Substitutions in a minibinder against the chaperone modulator CbpM

The starting design is an 81-residue minibinder with both strands and helical structure, and the prediction gives it no settled place on its target, the chaperone modulator CbpM from Bacteroidota.

Target sequence: MTTEQLIAVEVFALHQGVEPTFVLALHERGLIDVTFVHEQHFLQPQQLARVEQLARLHYDLEINLEGVEAISHLLDRMRAAQREAAILRERLHLYEGEVDLLG

Starting design: SNYEELLVSGIIEDKSGERLLVDVVRNEDGDFVLYIRRESEPGRIFLVVRSSSLEEIMEFMREELSPGLLEEFLRALEEAQ

Predicted structure:
Amino acid sequence: MTTEQLIAVEVFALHQGVEPTFVLALHERGLIDVTFVHEQHFLQPQQLARVEQLARLHYDLEINLEGVEAISHLLDRMRAAQREAAILRERLHLYEGEVDLLG
Amino acid sequence: SNYEELLVSGIIEDKSGERLLVDVVRNEDGDFVLYIRRESEPGRIFLVVRSSSLEEIMEFMREELSPGLLEEFLRALEEAQ
């Protein structure tokens, strides 16, 4: 039971006022996933918010592609660190609860 | 191999009244694929919807397209599978 929807990169880019080549450049740098079907490039719906976010960095804040890539990687590392901290905090909380019951 | 069997093709309006070229095919894997093009830009596929369930494709069309010629299209689609 899987329904997959894909929107053409050119259609999305036109609607958002960005260049299709910008979207493909993000894909080439590994920042988003793009699917190639019938000689066209497509985006999955879960990728749209990320493309919009990275577009704002590039077009609104005038950050070049190298900077967009660096920021994207830093955000990913920060999210990973936050997840690890949350896991460790939860394990510490369980540990503290056990000590309290013993004491 | 890129074999796709065309099941039904037609022109249907979306909810805003825009005319769309709508194709439903069956691919080599037995999945159903809906291709939507705008009549104003027939050389570009605007949207692709793929599912192993024809009913999911039909539900998508009912949600997004006007009911005018849609029911005739859906009957033809059921007969073609």

Every structure and every effect on binding described here is computed, not measured. Each variant makes one substitution in the binder and is compared with the best design so far.

Binder V22 lies in the second strand, with no contacts that can be assigned while the pose is uncertain. Is V22I worth making?

Result: Probably, yes. A gain in binding is predicted, and V22I is carried forward. I22 makes no lasting contact with the target, so contacts do not explain the gain.

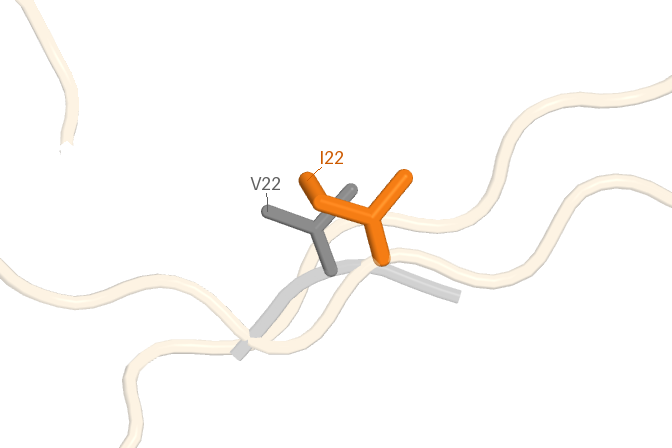
V22I, with the old side chain in gray and the new in orange; target residues, blue in other close-ups, are too distant to be drawn. Dashes in these pictures mark polar contacts in a single prediction; the description keeps to bonds found in a majority of the models.

Binder R50, in the fourth strand, pairs its backbone with target E4, while its side chain lies against that glutamate and forms a salt bridge. How would you describe the impact of R50H on binding?

Result: Negative, most likely, as the variant is predicted to be worse. The binder no longer has a reliable placement. Histidine is shorter and usually uncharged, and may support this stretch of strand pairing less well.

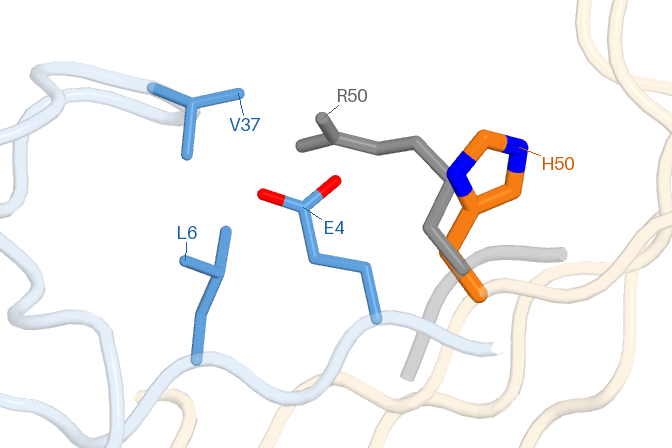
R50H beside target E4, L6 and V37.

Binder V48, also in the fourth strand, shares backbone hydrogen bonding with target L6 and nestles against target L6 and F42. Is V48A predicted to be the better binder?

Result: No, it is predicted to be worse, and the pose becomes uncertain. Alanine's lone methyl group probably covers too little of this hydrophobic patch.

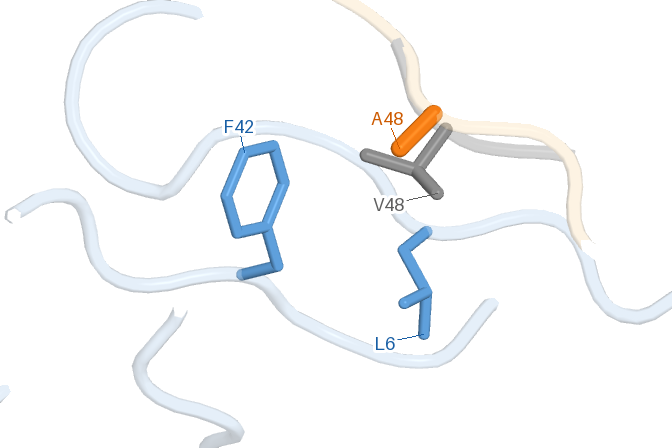
V48A beside target L6 and F42.

Binder R50 still holds target E4 through both backbone and side chain. Can R50G be regarded as beneficial for engaging the target?

Result: No, it is predicted to be detrimental, and no dependable pose emerges. Glycine removes the side chain and makes the backbone more flexible, either of which could loosen the paired strand.

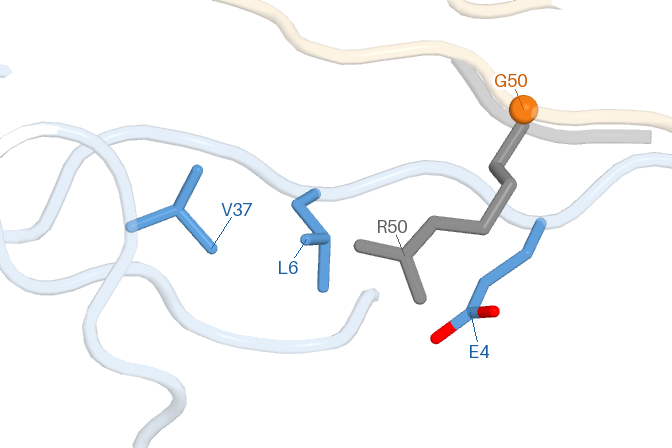
R50G with target E4, L6 and V37.

Binder G43 sits in a loop and only grazes target Q40. Does binding get worse or better with G43S?

Result: Most likely neither, according to the prediction, so glycine stays. Serine brushes target Q40 just as lightly, which suggests that its hydroxyl finds nothing useful to do.

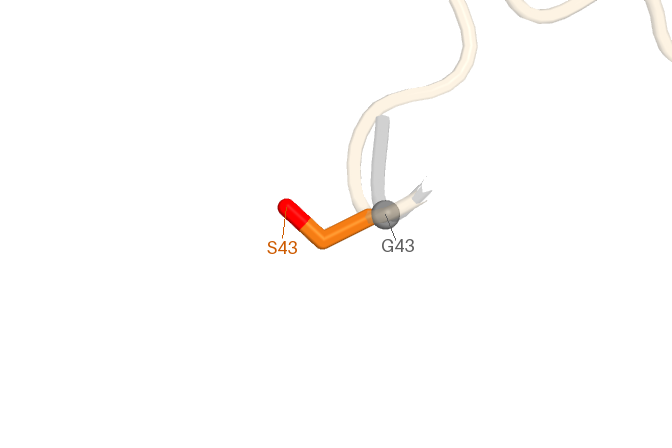
G43S, with no target residue near enough to be drawn.

Back in the fourth strand, binder V48 rests against target L6 and F42. Would ordering V48I give you a better binder than you have now?

Result: Yes, a far better binder is predicted, and V48I is carried forward. I48 keeps the backbone pairing with target L6 and the same hydrophobic partners, while a hydrogen bond from binder E4 to target H38 disappears. Isoleucine retains valine's strand-friendly branching and adds a carbon, so it plausibly fills the patch more completely.

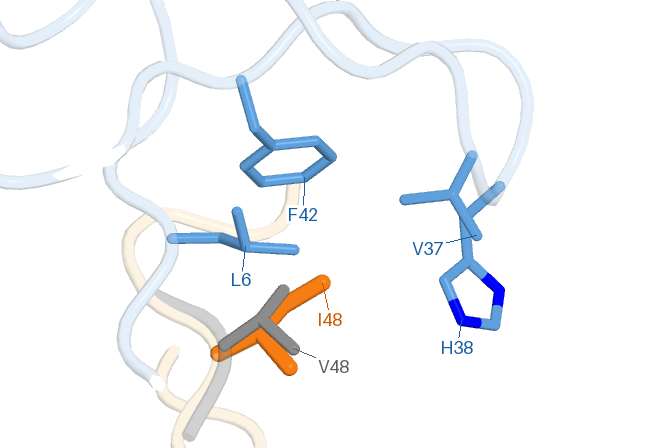
V48I among target L6, V37, H38 and F42.

Binder I22, in the second strand, has no persistent partner on the target. Is it worth restoring the original residue with I22V?

Result: Not for binding, since no change is expected, and I22 stays. Valine also makes no lasting contact. The earlier advantage of isoleucine does not show here, perhaps because it matters less once I48 is present.

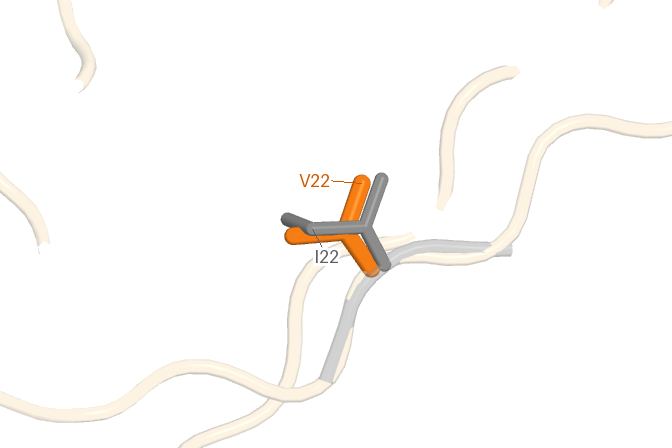
I22V, with no target residue within drawing range.

Binder R38, in the third strand, makes only glancing contact with target V11 and H15. What impact would you expect R38G to have on binding?

Result: Positive, most likely. The variant is predicted to be better and becomes the best design so far. G38 has no regular contact with the target, so no new interaction accounts for the gain. Removing a long, charged side chain that is poorly used at the rim may let the surfaces settle together.

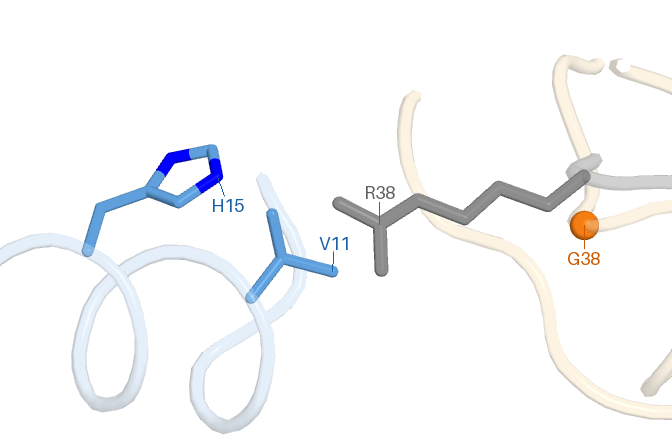
R38G near target V11 and H15.

Binder I45, in the loop before the fourth strand, leans on target H38 and F42 and makes a backbone hydrogen bond to target Q40. Is I45S predicted to be the better binder?

Result: No, it is predicted to be far worse, and the binder loses its well-defined placement. A small, polar serine probably cannot replace isoleucine against the two rings, which suggests that this loop residue is a hydrophobic anchor.

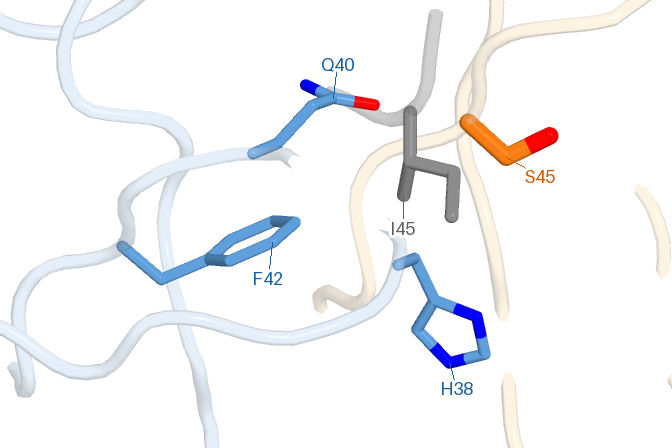
I45S laid onto the earlier design's pose, with target H38, Q40 and F42.

Binder L47, in the fourth strand, lies against target I7. Can L47I be regarded as beneficial?

Result: No, it is predicted to be inconsequential, and leucine stays. I47 trades the contact with target I7 for a faint one with target L6, and binder S51 gains a hydrogen bond to target T3. These small shifts may offset one another.

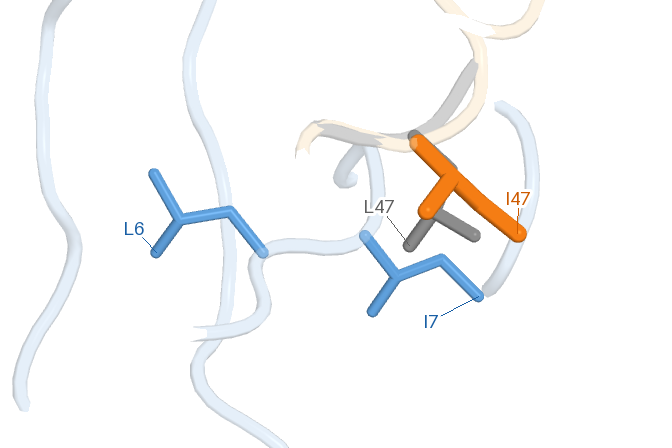
L47I beside target L6 and I7.

Binder I48 pairs with the backbone of target L6 and covers the side chains of target L6 and F42. Does binding get worse or better with I48Y?

Result: Worse, most likely, and the predicted drop is large. Y48 keeps both interactions with target L6 but loses target F42. New packing of binder R50 against target E4 and a hydrogen bond from binder S51 to target T3 do not compensate. Alanine seems too small for this patch, and tyrosine too bulky or too flat.

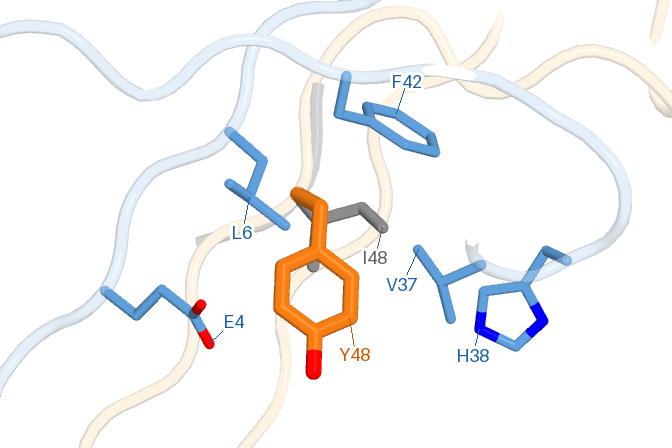
I48Y among target E4, L6, V37, H38 and F42.

Binder F60, in the first helix, just reaches target Q5. Would ordering F60I give you a better binder?

Result: No, an equivalent binder is predicted, so F60 stays. I60 skims target T3 and Q5. Binder S51 gains a hydrogen bond to target T3 and binder S53 meets target M1, but binder Y35 loses its hydrogen bond to target H38. The contacts appear to redistribute without net benefit.

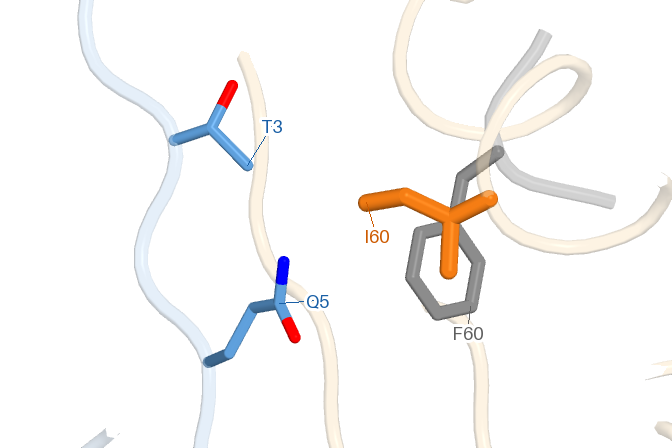
F60I near target T3 and Q5.

Binder F46, in the fourth strand, pairs its backbone with target A8 and sets its ring against target V11. Is F46L worth making?

Result: Not for binding, as no change is expected, and it is not kept. L46 preserves both interactions, so an aliphatic side chain seems to serve target V11 as well as an aromatic one.

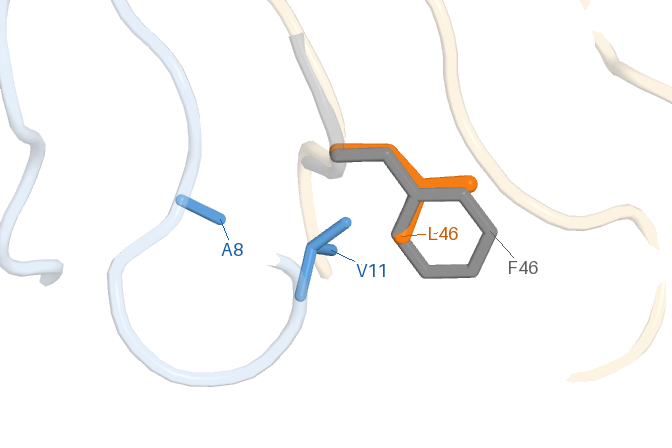
F46L beside target A8 and V11.

Binder E56, in the first helix, sits against target M1 and forms a hydrogen bond to target T3. How would you describe the impact of E56T?

Result: Most likely negligible, going by the prediction, and E56 stays. The shorter threonine gives up those interactions and scarcely reaches target T3, while binder S51 picks up a hydrogen bond to it. Contacts with the target's N-terminal loop appear to be exchangeable.

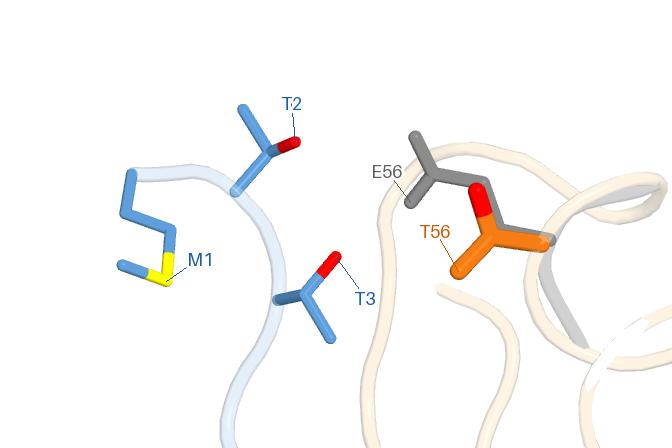
E56T near target M1, T2 and T3.

In the best design so far, binder R50 has backbone pairing and a salt bridge with target E4. Is the charge-reversing R50E variant predicted to be the better binder?

Result: No, it is predicted to be comparable, and R50 stays. E50 loses the salt bridge but keeps the backbone pairing, so positive charge looks dispensable. Glutamate may support the strand better than histidine or glycine, or those substitutions, made before V48I and R38G, may have met a more fragile interface.

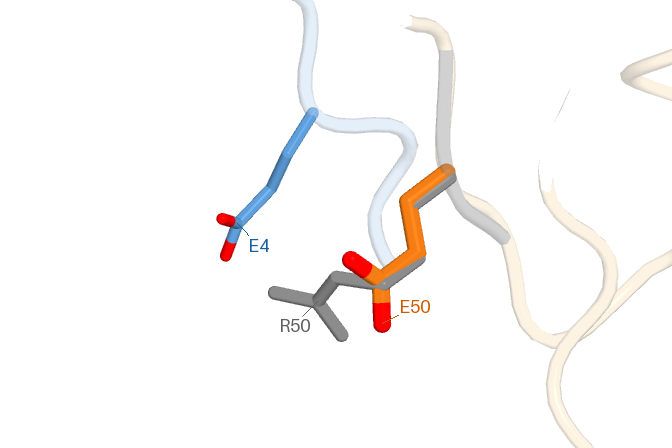
R50E beside target E4.

Binder D23, in the second strand, has no sustained contact with the target. Can D23E be regarded as beneficial for engagement?

Result: No, it is predicted to make no real difference, and it is not kept. E23 carries the same charge and likewise finds no partner on the target. Binder R50 gains packing against target E4, to no evident effect.

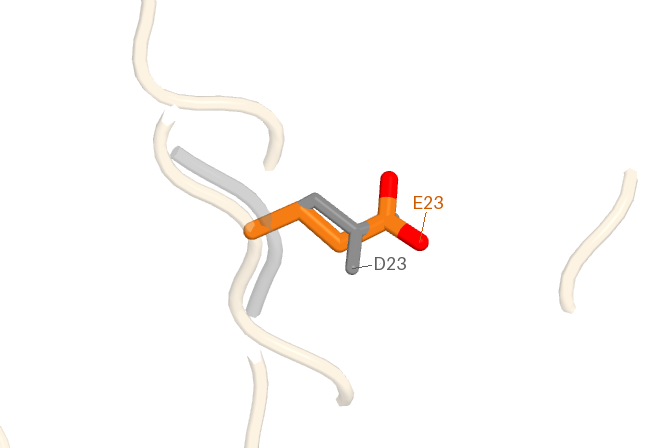
D23E, with no target residue close enough to appear.

Binder F46 still pairs with target A8 and covers target V11. Does binding get worse or better with F46Y?

Result: Most likely neither, since the prediction is about the same, and F46 stays. Y46 keeps both interactions. Unlike position 48, this site accepts tyrosine, probably because its fit is less confined.

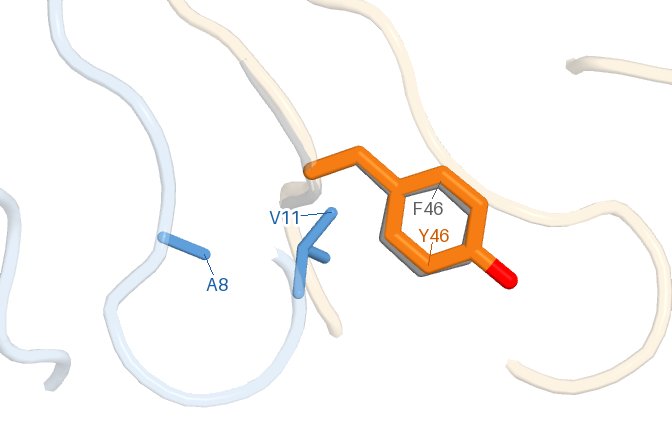
F46Y beside target A8 and V11.

Binder R50 meets target E4 through backbone pairing and opposite charge. Would ordering R50K give you a better binder than you have now?

Result: No, an equivalent one is expected, so arginine stays. K50 retains the pairing and the salt bridge. Arginine, lysine and glutamate fare alike in this design, which points to the backbone as the more important contact.

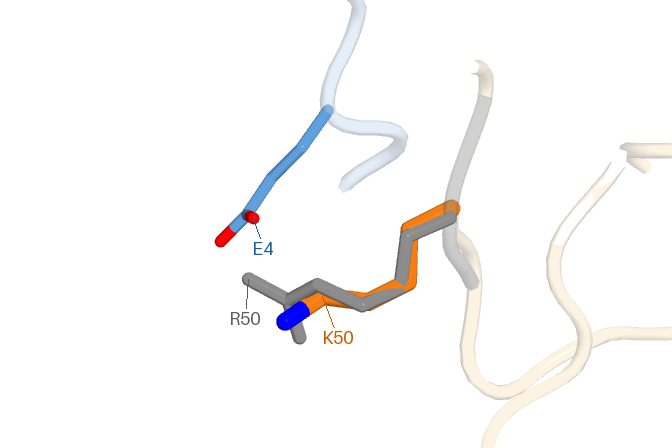
R50K beside target E4.

The best design overall carries V22I, R38G and V48I. It has a confidently modelled interface and is predicted to bind far better than the starting design.

Final design: SNYEELLVSGIIEDKSGERLLIDVVRNEDGDFVLYIRGESEPGRIFLIVRSSSLEEIMEFMREELSPGLLEEFLRALEEAQ

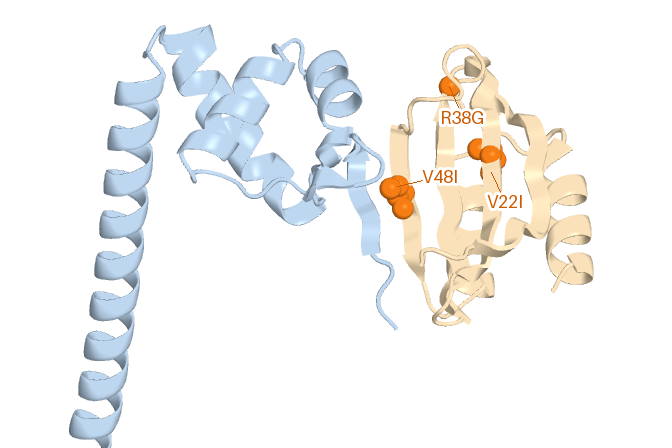
The whole final complex, with the target in pale blue, the binder in pale orange and the side chains that differ from the start as orange spheres.

Against this target, the predictions favor a binder that lays a strand alongside the target's own, with the backbones of binder F46, I48 and R50 pairing with target A8, L6 and E4, respectively. Between them, binder L47 and V49 rest against target I7 and Q5. The largest effects come from side chains beside target F42. Isoleucine is the best residue tried at binder position 48, where it also covers target L6, and it is strongly preferred to serine at position 45, where it also meets target H38.

Other binder positions are more forgiving. Position 46 accepts phenylalanine, leucine or tyrosine, position 47 leucine or isoleucine, and position 50 a long side chain of either charge. Glycine is favored over arginine at position 38, while isoleucine at position 22 shows an advantage only in the starting context. The substitutions tried in the first helix change little. Binder Y35 forms a hydrogen bond to target H38, binder R44 a salt bridge with target E10, and binder S51 rests on target T3, but no variant tests these residues directly.

The predictions argue against alanine or tyrosine at binder position 48, a small polar residue at 45 and, at least while the interface is fragile, histidine or glycine at 50. Above all, they favor intact strand pairing and a close hydrophobic fit around target L6 and F42.